The binder covered a largely helical surface of PrtN, a pyocin activator protein from Sphingomonadales. Charged side chains from several helices surrounded a short loop, and a stretch of aromatic and small residues lay toward the C-terminus. The binder was an antibody Fv, and each variant was made from the best design so far, called the baseline, and compared with it. All structures and judgements about binding given here were computed, and none was measured.

Target sequence: MLIRKVEKFLRTHDMPATKFGRLAAHDPRFVLDLRMGRIPRPATEARTLRWMENYEAAARATETKELAPC

Starting design: VH: EVQLVQSGAEVKKPGASVKVSCKASGYTFTDYRIHWVRQAPGQGLEWIGGIYPDDGETKYRQKFQGRVTMTADTSTSTVYMELSSLRSEDTAVYYCARGSYSSDDSDPEPGLAVWGQGTLVTVSS VL: DVQVTQSPSSLSASVGDRVTITCRSSQSLSEVISPYDLSWYLHKPGKAPQLLIYEASNRASGVPDRFSGSGSGTDFTLTISSLQPEDFATYYCMQNLFPRITFGQGTKVEIK

The predicted pose of the binder on its target:
Amino acid sequence: MLIRKVEKFLRTHDMPATKFGRLAAHDPRFVLDLRMGRIPRPATEARTLRWMENYEAAARATETKELAPC
Amino acid sequence: EVQLVQSGAEVKKPGASVKVSCKASGYTFTDYRIHWVRQAPGQGLEWIGGIYPDDGETKYRQKFQGRVTMTADTSTSTVYMELSSLRSEDTAVYYCARGSYSSDDSDPEPGLAVWGQGTLVTVSS
Amino acid sequence: DVQVTQSPSSLSASVGDRVTITCRSSQSLSEVISPYDLSWYLHKPGKAPQLLIYEASNRASGVPDRFSGSGSGTDFTLTISSLQPEDFATYYCMQNLFPRITFGQGTKVEIK
């Protein structure tokens, strides 16, 4: 379920639900609607998951940079 | 009204442990992460770690890994931070603060908007 | 660790002065991972820190409009347009890439 993955992501990053909706889905109510039981279209779900993956990859790249002196 | 109320000042000897409490009220305790931040005399603010009370998930700054333990008691809406093997450098005011994630439909301001009043921990011989 | 450096470490100013404090992160972040997740706090001895600015430029609830924030990438600025007696305090920026949360070292604003 997308909502379970999104909630875990929000907790992991201490991120407000409306910030996620704005950045990942261009809809500040996106998470709130999912919590109310809205089923996203497959294209929207795929885009959302890809945004989350890109966010995590950027976070890992930042972590690698921290291991090197700079 | 959202409040975080911390336990009183502590005086400890080097090598001891201290456990500071942070009692939450005015919101659903399990919905928000709680962070801990300290300030040693003459120093800046330093993040220690955080806990999500619903499942007890913790993240600690690497510096404190192995010496800090955070726990939550949902029946009393209270978070605890325990710091062990105390040294004089651990003398500081310790603050709890509420995080930005919420699992309810509230949308808090990003950043740390709600803080406890602080707890002075003094480590001395 | 991501390092966050404030400038200056201290300053002296008079009531009514315009004050500018800068915060520099050692690491620039893409828009994907929220490069504006920088906040500013006011801290007085014996009191809890007070959130002033979140996401680089948004005032927190109840914060006077003399406080403003700007910046992006690695460089951020807090401006107090007309310093008031209650504004003499230490100011901190914070970069939040949870679980990597880093405060600047602080800028003490003192009365001249």
């Amino acid at each position: 379920m997308l909502i379970r993955k999104v909630e875990k992501f929000l907790r992991t990053h201490d991120m407000p639900a409306t910030k996620f909706g704005r950045l990942a889905a261009h809809d500040p109510r996106f998470v709130l609607d999912l919590r109310m039981g809205r089923i996203p279209r497959p294209a929207t779900e795929a885009r959302t998951l890809r945004w989350m993956e890109n966010y995590e990859a950027a976070a890992r790249a930042t972590e690698t940079k921290e291991l090197a002196p700079c | 009204e959202v409040q975080l109320v911390q336990s009183g000042a502590e005086v400890k000897k080097p090598g001891a442990s201290v456990k500071v409490s942070c009692k939450a009220s005015g919101y659903t305790f399990t919905d928000y992460r709680i962070h801990w931040v300290r300030q040693a005399p003459g120093q800046g603010l330093e993040w220690i770690g955080g806990i999500y009370p619903d499942d007890g998930e913790t993240k600690y700054r690497q510096k404190f890994q192995g010496r800090v333990t955070m726990t939550a008691d949902t029946s009393t809406s209270t978070v605890y931070m325990e710091l062990s093997s105390l040294r004089s450098e651990d003398t500081a005011v310790y603050y709890c603060a509420r995080g930005s994630y919420s699992s309810d439909d509230s949308d808090p301001e990003p950043g740390l908007a709600v803080w406890g009043q602080g707890t002075l921990v003094t480590v001395s011989s | 660790d991501v390092q966050v450096t404030q400038s200056p470490s201290s300053l002296s100013a008079s009531v009514g002065d315009r004050v500018t404090i800068t915060c520099r992160s050692s690491q620039s972040l893409s828009e994907v991972i929220s490069p504006y997740d920088l906040s500013w706090y006011l801290h007085k001895p014996g009191k809890a820190p007070q959130l002033l600015i979140y996401e680089a430029s948004n005032r927190a609830s109840g914060v006077p409009d003399r406080f403003s924030g700007s910046g992006s990438g690695t460089d951020f600025t807090l401006t107090i347009s007309s310093l008031q007696p209650e504004d003499f305090a230490t100011y901190y920026c914070m970069q939040n890439l949870f679980p990597r949360i880093t405060f600047g070292q602080g800028t003490k604003v003192e009365i001249k």

Binder residues carry the prefix H: for the heavy chain or L: for the light chain, and residues without a prefix belong to the target. Numbering runs sequentially along each chain and follows no antibody scheme.

The first variant, H:S100Y, replaced a CDR-H3 serine that lay against Asp14 and Pro16 in the target's loop and hydrogen-bonded to Asp14 through its backbone. Predicted affinity was about the same, and the starting design remained the baseline. The tyrosine kept those contacts and reached Met15, while salt bridges to Arg11 and Asp14 appeared elsewhere, without evident benefit. The backbone bond, which needs no particular side chain, may explain the tolerance.

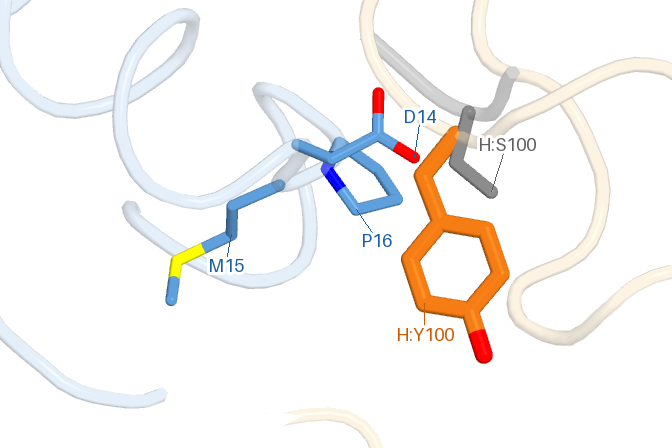
H:S100Y is shown with the old side chain in gray, the new one in orange, and the target's Asp14, Met15 and Pro16 in blue. Here and below, any dashes link polar atoms that lie close in one sampled model; the discussion ignores those that don't recur across predictions.

One position along, H:Y101Q removed a tyrosine that rested on Leu10, Arg11 and Asp14, hydrogen-bonding to Glu7 through its hydroxyl and to Asp14 through its backbone. This swap was expected to hurt. The complex could no longer be modelled reliably, so no new contacts could be assigned. Glutamine can form hydrogen bonds, but it presumably could not replace the broad face of the ring.

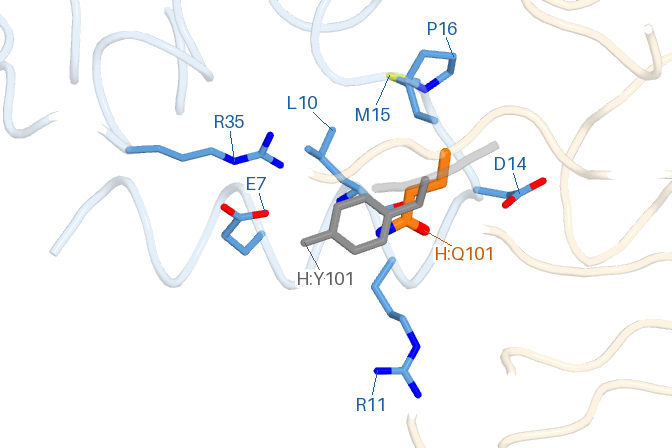
H:Y101Q is shown among target residues including Glu7, Leu10, Arg11 and Asp14.

H:Y101H changed the same tyrosine and came with L:Q27M, at a CDR-L1 glutamine that touched Thr62. Predicted affinity was lower, and the binder's placement was uncertain. Histidine is aromatic but shorter than tyrosine, and may have failed to span the distance to Glu7, although the light-chain swap could also have contributed.

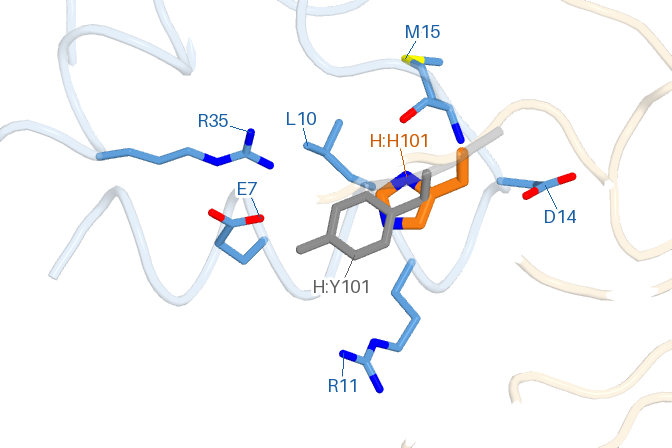
H:Y101H is shown near Glu7, Leu10, Arg11 and Asp14 of the target.

H:Y101I and L:Q27S again replaced the tyrosine on Leu10 and Arg11 and the glutamine on Thr62. The pair was expected to hurt binding, and it yielded no dependable structure. Isoleucine offers hydrophobic bulk without a flat ring or hydroxyl, which may have been insufficient, but its effect could not be separated from the serine's.

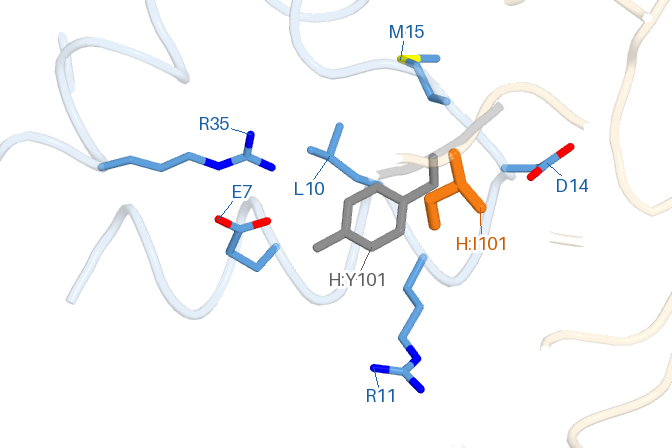
H:Y101I is shown with the target's Glu7, Leu10, Arg11 and Asp14.

In CDR-L3, L:P99G replaced a proline that had no consistent contact with the target. Predicted affinity was higher, and this variant became the baseline. The glycine formed a backbone-to-backbone hydrogen bond with His13, H:Lys59 bonded to the backbone of Thr12, and L:Asn96 bonded to Asp14. Meanwhile, L:Phe98 shifted its packing from Thr12, His13 and Asp14 to Tyr55. Proline restricts the backbone and lacks an amide hydrogen, so glycine probably freed the loop to settle differently against the target.

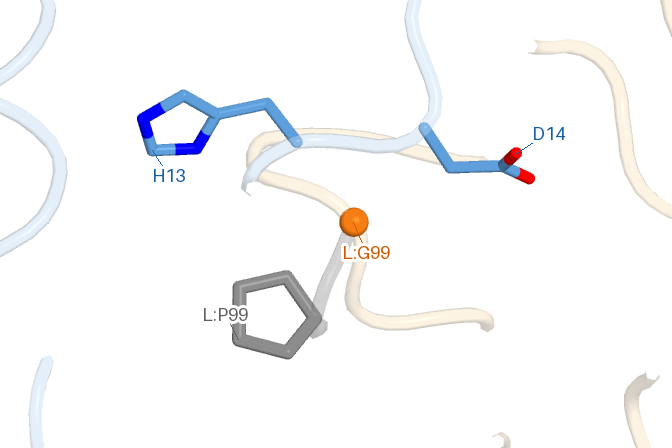
L:P99G is shown beside the target's His13 and Asp14, with the old binder laid onto the new pose.

H:S100K was combined with L:R100L, altering the serine beside Asp14 and Pro16 and a CDR-L3 arginine that now only grazed Glu63. Predicted affinity was far lower, and no binding arrangement could be trusted. Size alone seemed an unlikely cause, since tyrosine had been tolerated in place of H:Ser100. Burying lysine's charge may have been costly, as may removing a positive charge near Glu63.

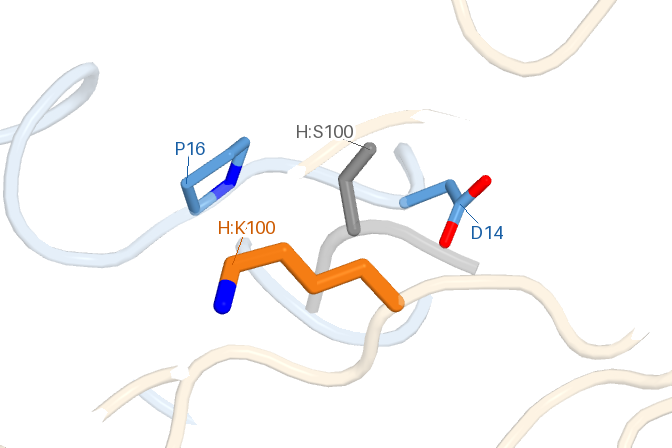
H:S100K is shown next to Asp14 and Pro16 of the target.

The next variant paired H:R33I in CDR-H1 with H:D54E in CDR-H2. In the starting complex, the arginine had touched Asp14 and hydrogen-bonded to the backbone of Arg11, whereas the aspartate had no regular partner. Together the swaps were expected to help, and both were carried forward. The isoleucine lay against Arg11 and Asp14, and the glutamate still made no lasting contact. Elsewhere, H:Asp105 met Leu32 and the backbone of L:Phe98 bonded to His13. A compact, neutral side chain plausibly suited the neighbourhood of Arg11 better than another positive charge, though neither swap was tested alone.

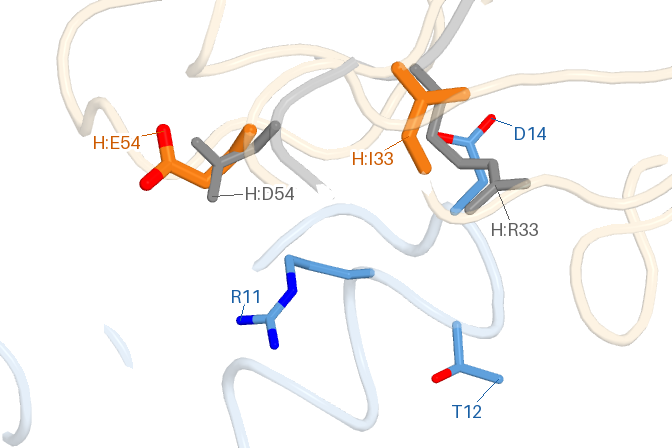
H:R33I and H:D54E are shown with the target's Arg11, Thr12 and Asp14.

H:D105Y and L:E55Q each neutralised an acid. The CDR-H3 aspartate had touched Leu32 and formed a salt bridge with Arg35, while the CDR-L2 glutamate had paired with Arg22. This variant had lower predicted affinity than the baseline. The tyrosine still contacted Leu32, but the glutamine only brushed Pro16, Lys19 and Arg22, and both salt bridges were gone, as was a backbone bond from L:Phe98 to Tyr55. Weaker charge pairing was a likely cause, although the two bridges need not have mattered equally.

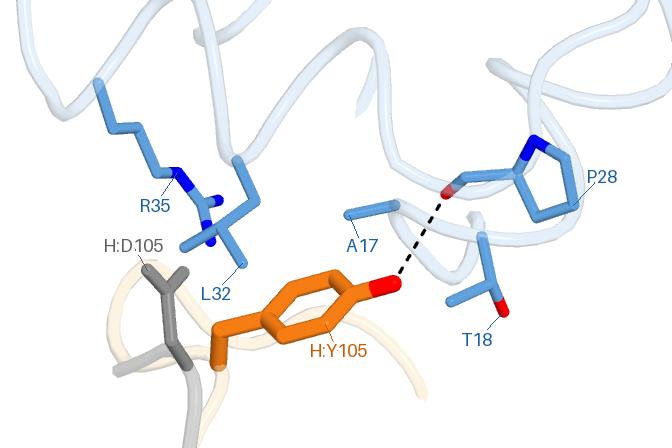
H:D105Y is shown among target residues including Thr18, Leu32 and Arg35.

Two CDR-H3 serines changed in H:S100T and H:S102R. The first had touched Pro16 and bonded through its backbone to Asp14, and the second had bonded through its backbone to Arg35. The combination was expected to hurt. Those contacts all survived, and the threonine added hydrogen bonding to Asp14, so the contacts did not explain the result. An arginine placed near Arg35, or a branched side chain constraining the loop, might have been responsible.

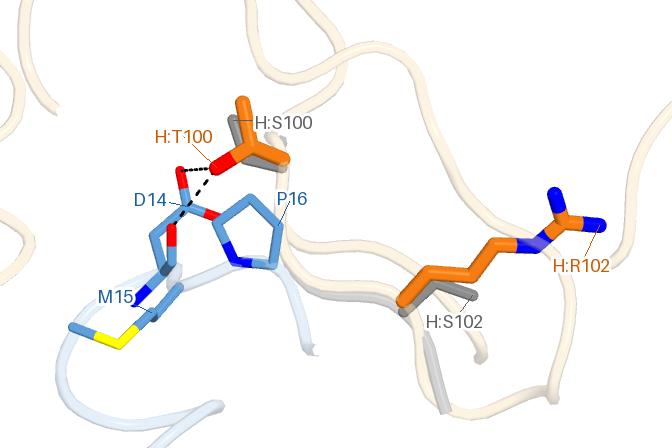
H:S100T and H:S102R are shown with Asp14, Met15 and Pro16 of the target.

H:S102E, made alone, put an acid in place of the serine whose backbone bonded to Arg35. Predicted affinity was lower. The glutamate retained that bond and added a salt bridge to Arg35, and L:Ile33 reached Tyr55, leaving no obvious defect in the contacts. Since variants with either charge here fared poorly, this part of the loop may have preferred a small residue.

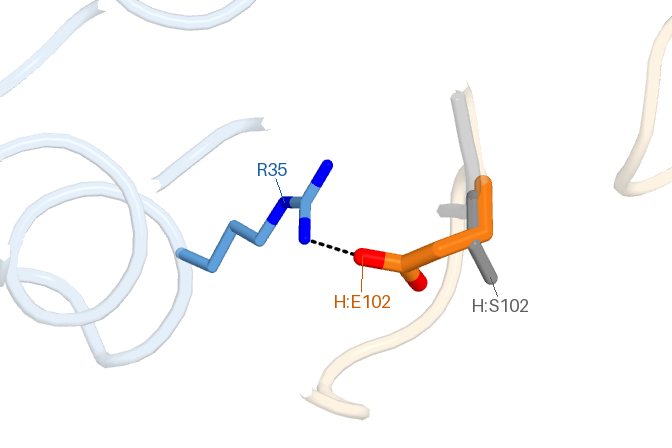
H:S102E is shown beside the target's Arg35.

In L:N96D, a CDR-L3 asparagine that hydrogen-bonded to Asp14 became an aspartate. The swap was expected to hurt and was not kept. Although L:Ile33 again gained contact with Tyr55, the new carboxylate sat close to that of Asp14. Asparagine and aspartate have nearly the same shape, so exchanging a hydrogen-bond donor for a repelling charge was the probable cause.

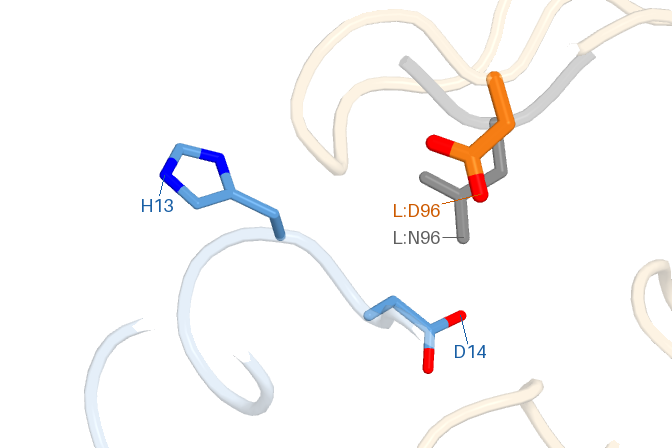
L:N96D is shown with His13 and Asp14 of the target.

H:Y52S and L:I33Y removed a tyrosine from CDR-H2 and introduced one into CDR-L1. The old tyrosine had rested on Arg11, and the isoleucine had scarcely reached Ala58. Predicted affinity was higher, and both swaps entered the baseline. L:Tyr33 lay across Trp51, Asn54, Tyr55 and Ala58 and hydrogen-bonded to the backbone of Asn54. H:Ser52 hardly touched Arg11, but H:Glu54 now did, and H:Asp55 formed salt bridges with Lys8 and Arg11, while L:Asn96 lost its bond to the Asp14 side chain. The new ring probably covered an underused patch, and the smaller serine may have let the CDR-H2 acids approach; either could have supplied the gain.

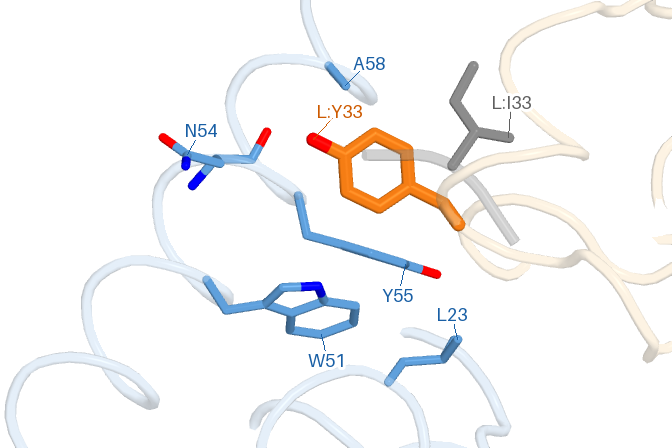
L:I33Y is shown with the target's Leu23, Trp51, Asn54, Tyr55 and Ala58.

H:G99D added a side chain to a CDR-H3 glycine that lightly touched Asp14. It was expected to hurt greatly, and the binder could not be placed with confidence. An acid so near Asp14 would probably be repelled, and the loop may also have needed glycine's small size or flexibility.

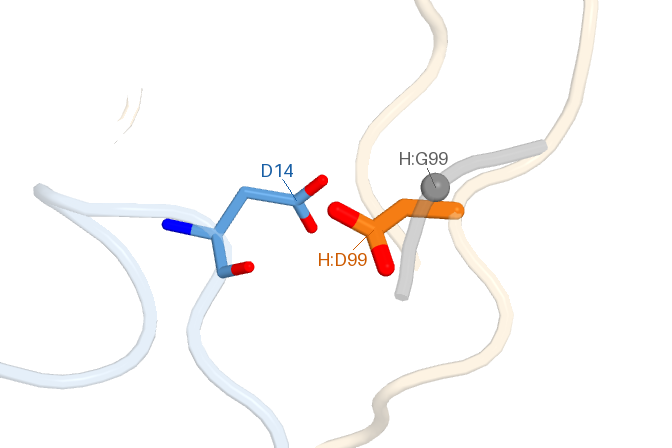
H:G99D is shown near the target's Asp14, with the variant laid onto the earlier design's pose.

H:D105E lengthened the acid that contacted Leu32 and paired with Arg35, while L:L29I altered a CDR-L1 leucine at the fringe of Ala58 and Thr62. Predicted affinity was essentially unchanged, so the baseline stood. The glutamate only skimmed Leu32 and Met36, and the isoleucine grazed Ala58. Unless the swaps offset each other, the Arg35 salt bridge was dispensable, which suggested that the earlier cost of H:D105Y with L:E55Q came from the tyrosine, the reduced negative charge or the lost Arg22 bridge.

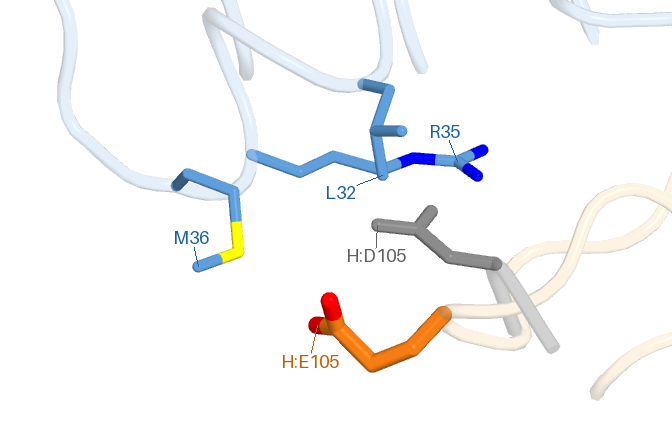
H:D105E is shown beside Leu32, Arg35 and Met36 of the target.

With H:Y101R, arginine replaced the tyrosine that bonded to Glu7 and Asp14 and covered Leu10 and Arg11. The predicted affinity fell far below the baseline's. The arginine still contacted Leu10 and Arg11 and formed a salt bridge with Glu7, but it lost Asp14 and brought its charge close to Arg11 and Arg35. Their respective salt bridges with H:Asp55 and H:Asp105 disappeared, as did the packing of H:His35 against Asp14, although L:Asn96 regained its bond there. Repulsion probably compounded the loss of the tyrosine ring, which no replacement had made good.

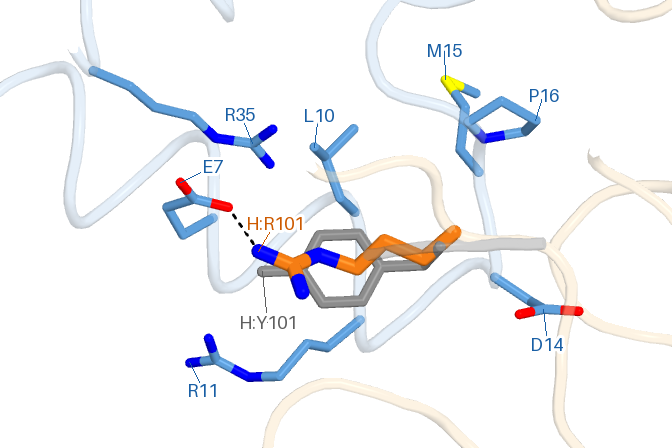
H:Y101R is shown among target residues including Glu7, Leu10, Arg11, Asp14 and Arg35.

L:G99S changed the CDR-L3 glycine, which in this baseline made only glancing contact with Thr12, His13 and Tyr55. The swap was expected to hurt. Serine pressed against His13 and bonded to the backbone of Thr12, but H:His35 no longer packed against Asp14, H:Asp55 lost Lys8, and L:Asn96 lost its bond to the Asp14 backbone. Glycine thus outranked both proline and serine, perhaps because even a small side chain disturbed the seating of neighbouring loops.

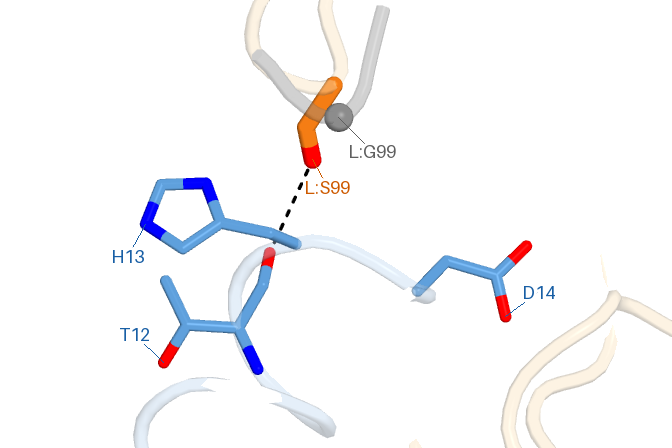
L:G99S is shown with the target's Thr12, His13 and Asp14.

H:D55E and H:E57N altered two CDR-H2 acids. The aspartate had formed salt bridges with Lys8 and Arg11, and the glutamate had paired with Lys8 and hydrogen-bonded to Thr12. The pair was expected neither to help nor to hurt, and it was not retained. H:Glu55 kept the Arg11 bridge, H:Asn57 only brushed Thr12, and neither paired with Lys8. The Lys8 bridges therefore seemed to contribute little, as is common for charges that water can reach.

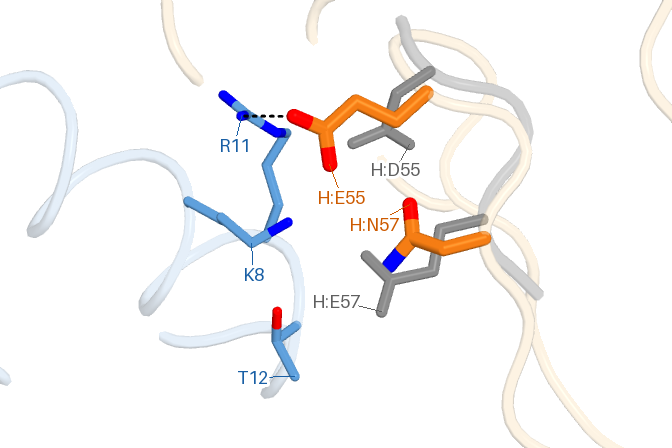
H:D55E and H:E57N are shown with Lys8, Arg11 and Thr12 of the target.

The best design overall carried H:R33I, H:Y52S, H:D54E, L:I33Y and L:P99G. Its predicted affinity was far higher than that of the starting design, and its interface was modelled with confidence.

Final design: VH: EVQLVQSGAEVKKPGASVKVSCKASGYTFTDYIIHWVRQAPGQGLEWIGGISPEDGETKYRQKFQGRVTMTADTSTSTVYMELSSLRSEDTAVYYCARGSYSSDDSDPEPGLAVWGQGTLVTVSS VL: DVQVTQSPSSLSASVGDRVTITCRSSQSLSEVYSPYDLSWYLHKPGKAPQLLIYEASNRASGVPDRFSGSGSGTDFTLTISSLQPEDFATYYCMQNLFGRITFGQGTKVEIK

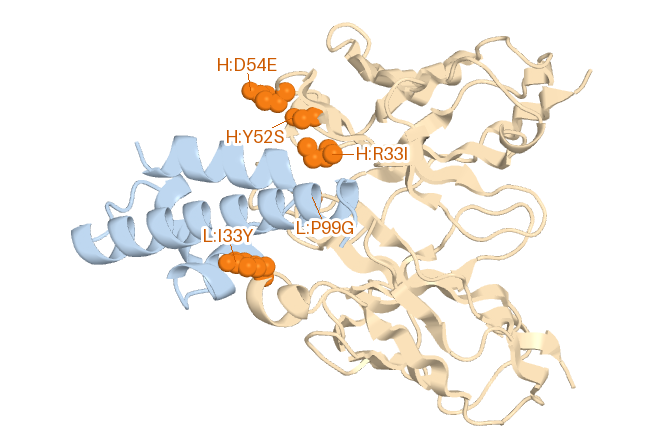
The whole final complex is shown with the target in pale blue, the binder in pale orange, and the side chains that differ from the start as orange spheres.

Taken together, the predictions favoured a binder that enclosed Asp14 with backbone hydrogen bonds and neutral donors such as H:His35 and L:Asn96, while H:Tyr101 covered Leu10 and Arg11 and reached Glu7. Around this core they preferred small residues, namely H:Gly99, L:Gly99 and H:Ser102, although H:Ser100 could give way to tyrosine. They also favoured hydrophobic H:Ile33 and small H:Ser52 beside Arg11, and aromatic L:Tyr33 on the patch around Trp51 and Tyr55, each supported only as part of a pair of swaps. Acids at the rim met Arg11, Lys19 and Arg22, whereas the salt bridges to Lys8 and Arg35 appeared expendable. The changes to avoid, by the same predictions, were acids next to Asp14, positive charges near Arg11 and Arg35, larger side chains at the two glycines or H:Ser102, and replacement of H:Tyr101, even where the new residue gained a contact of its own.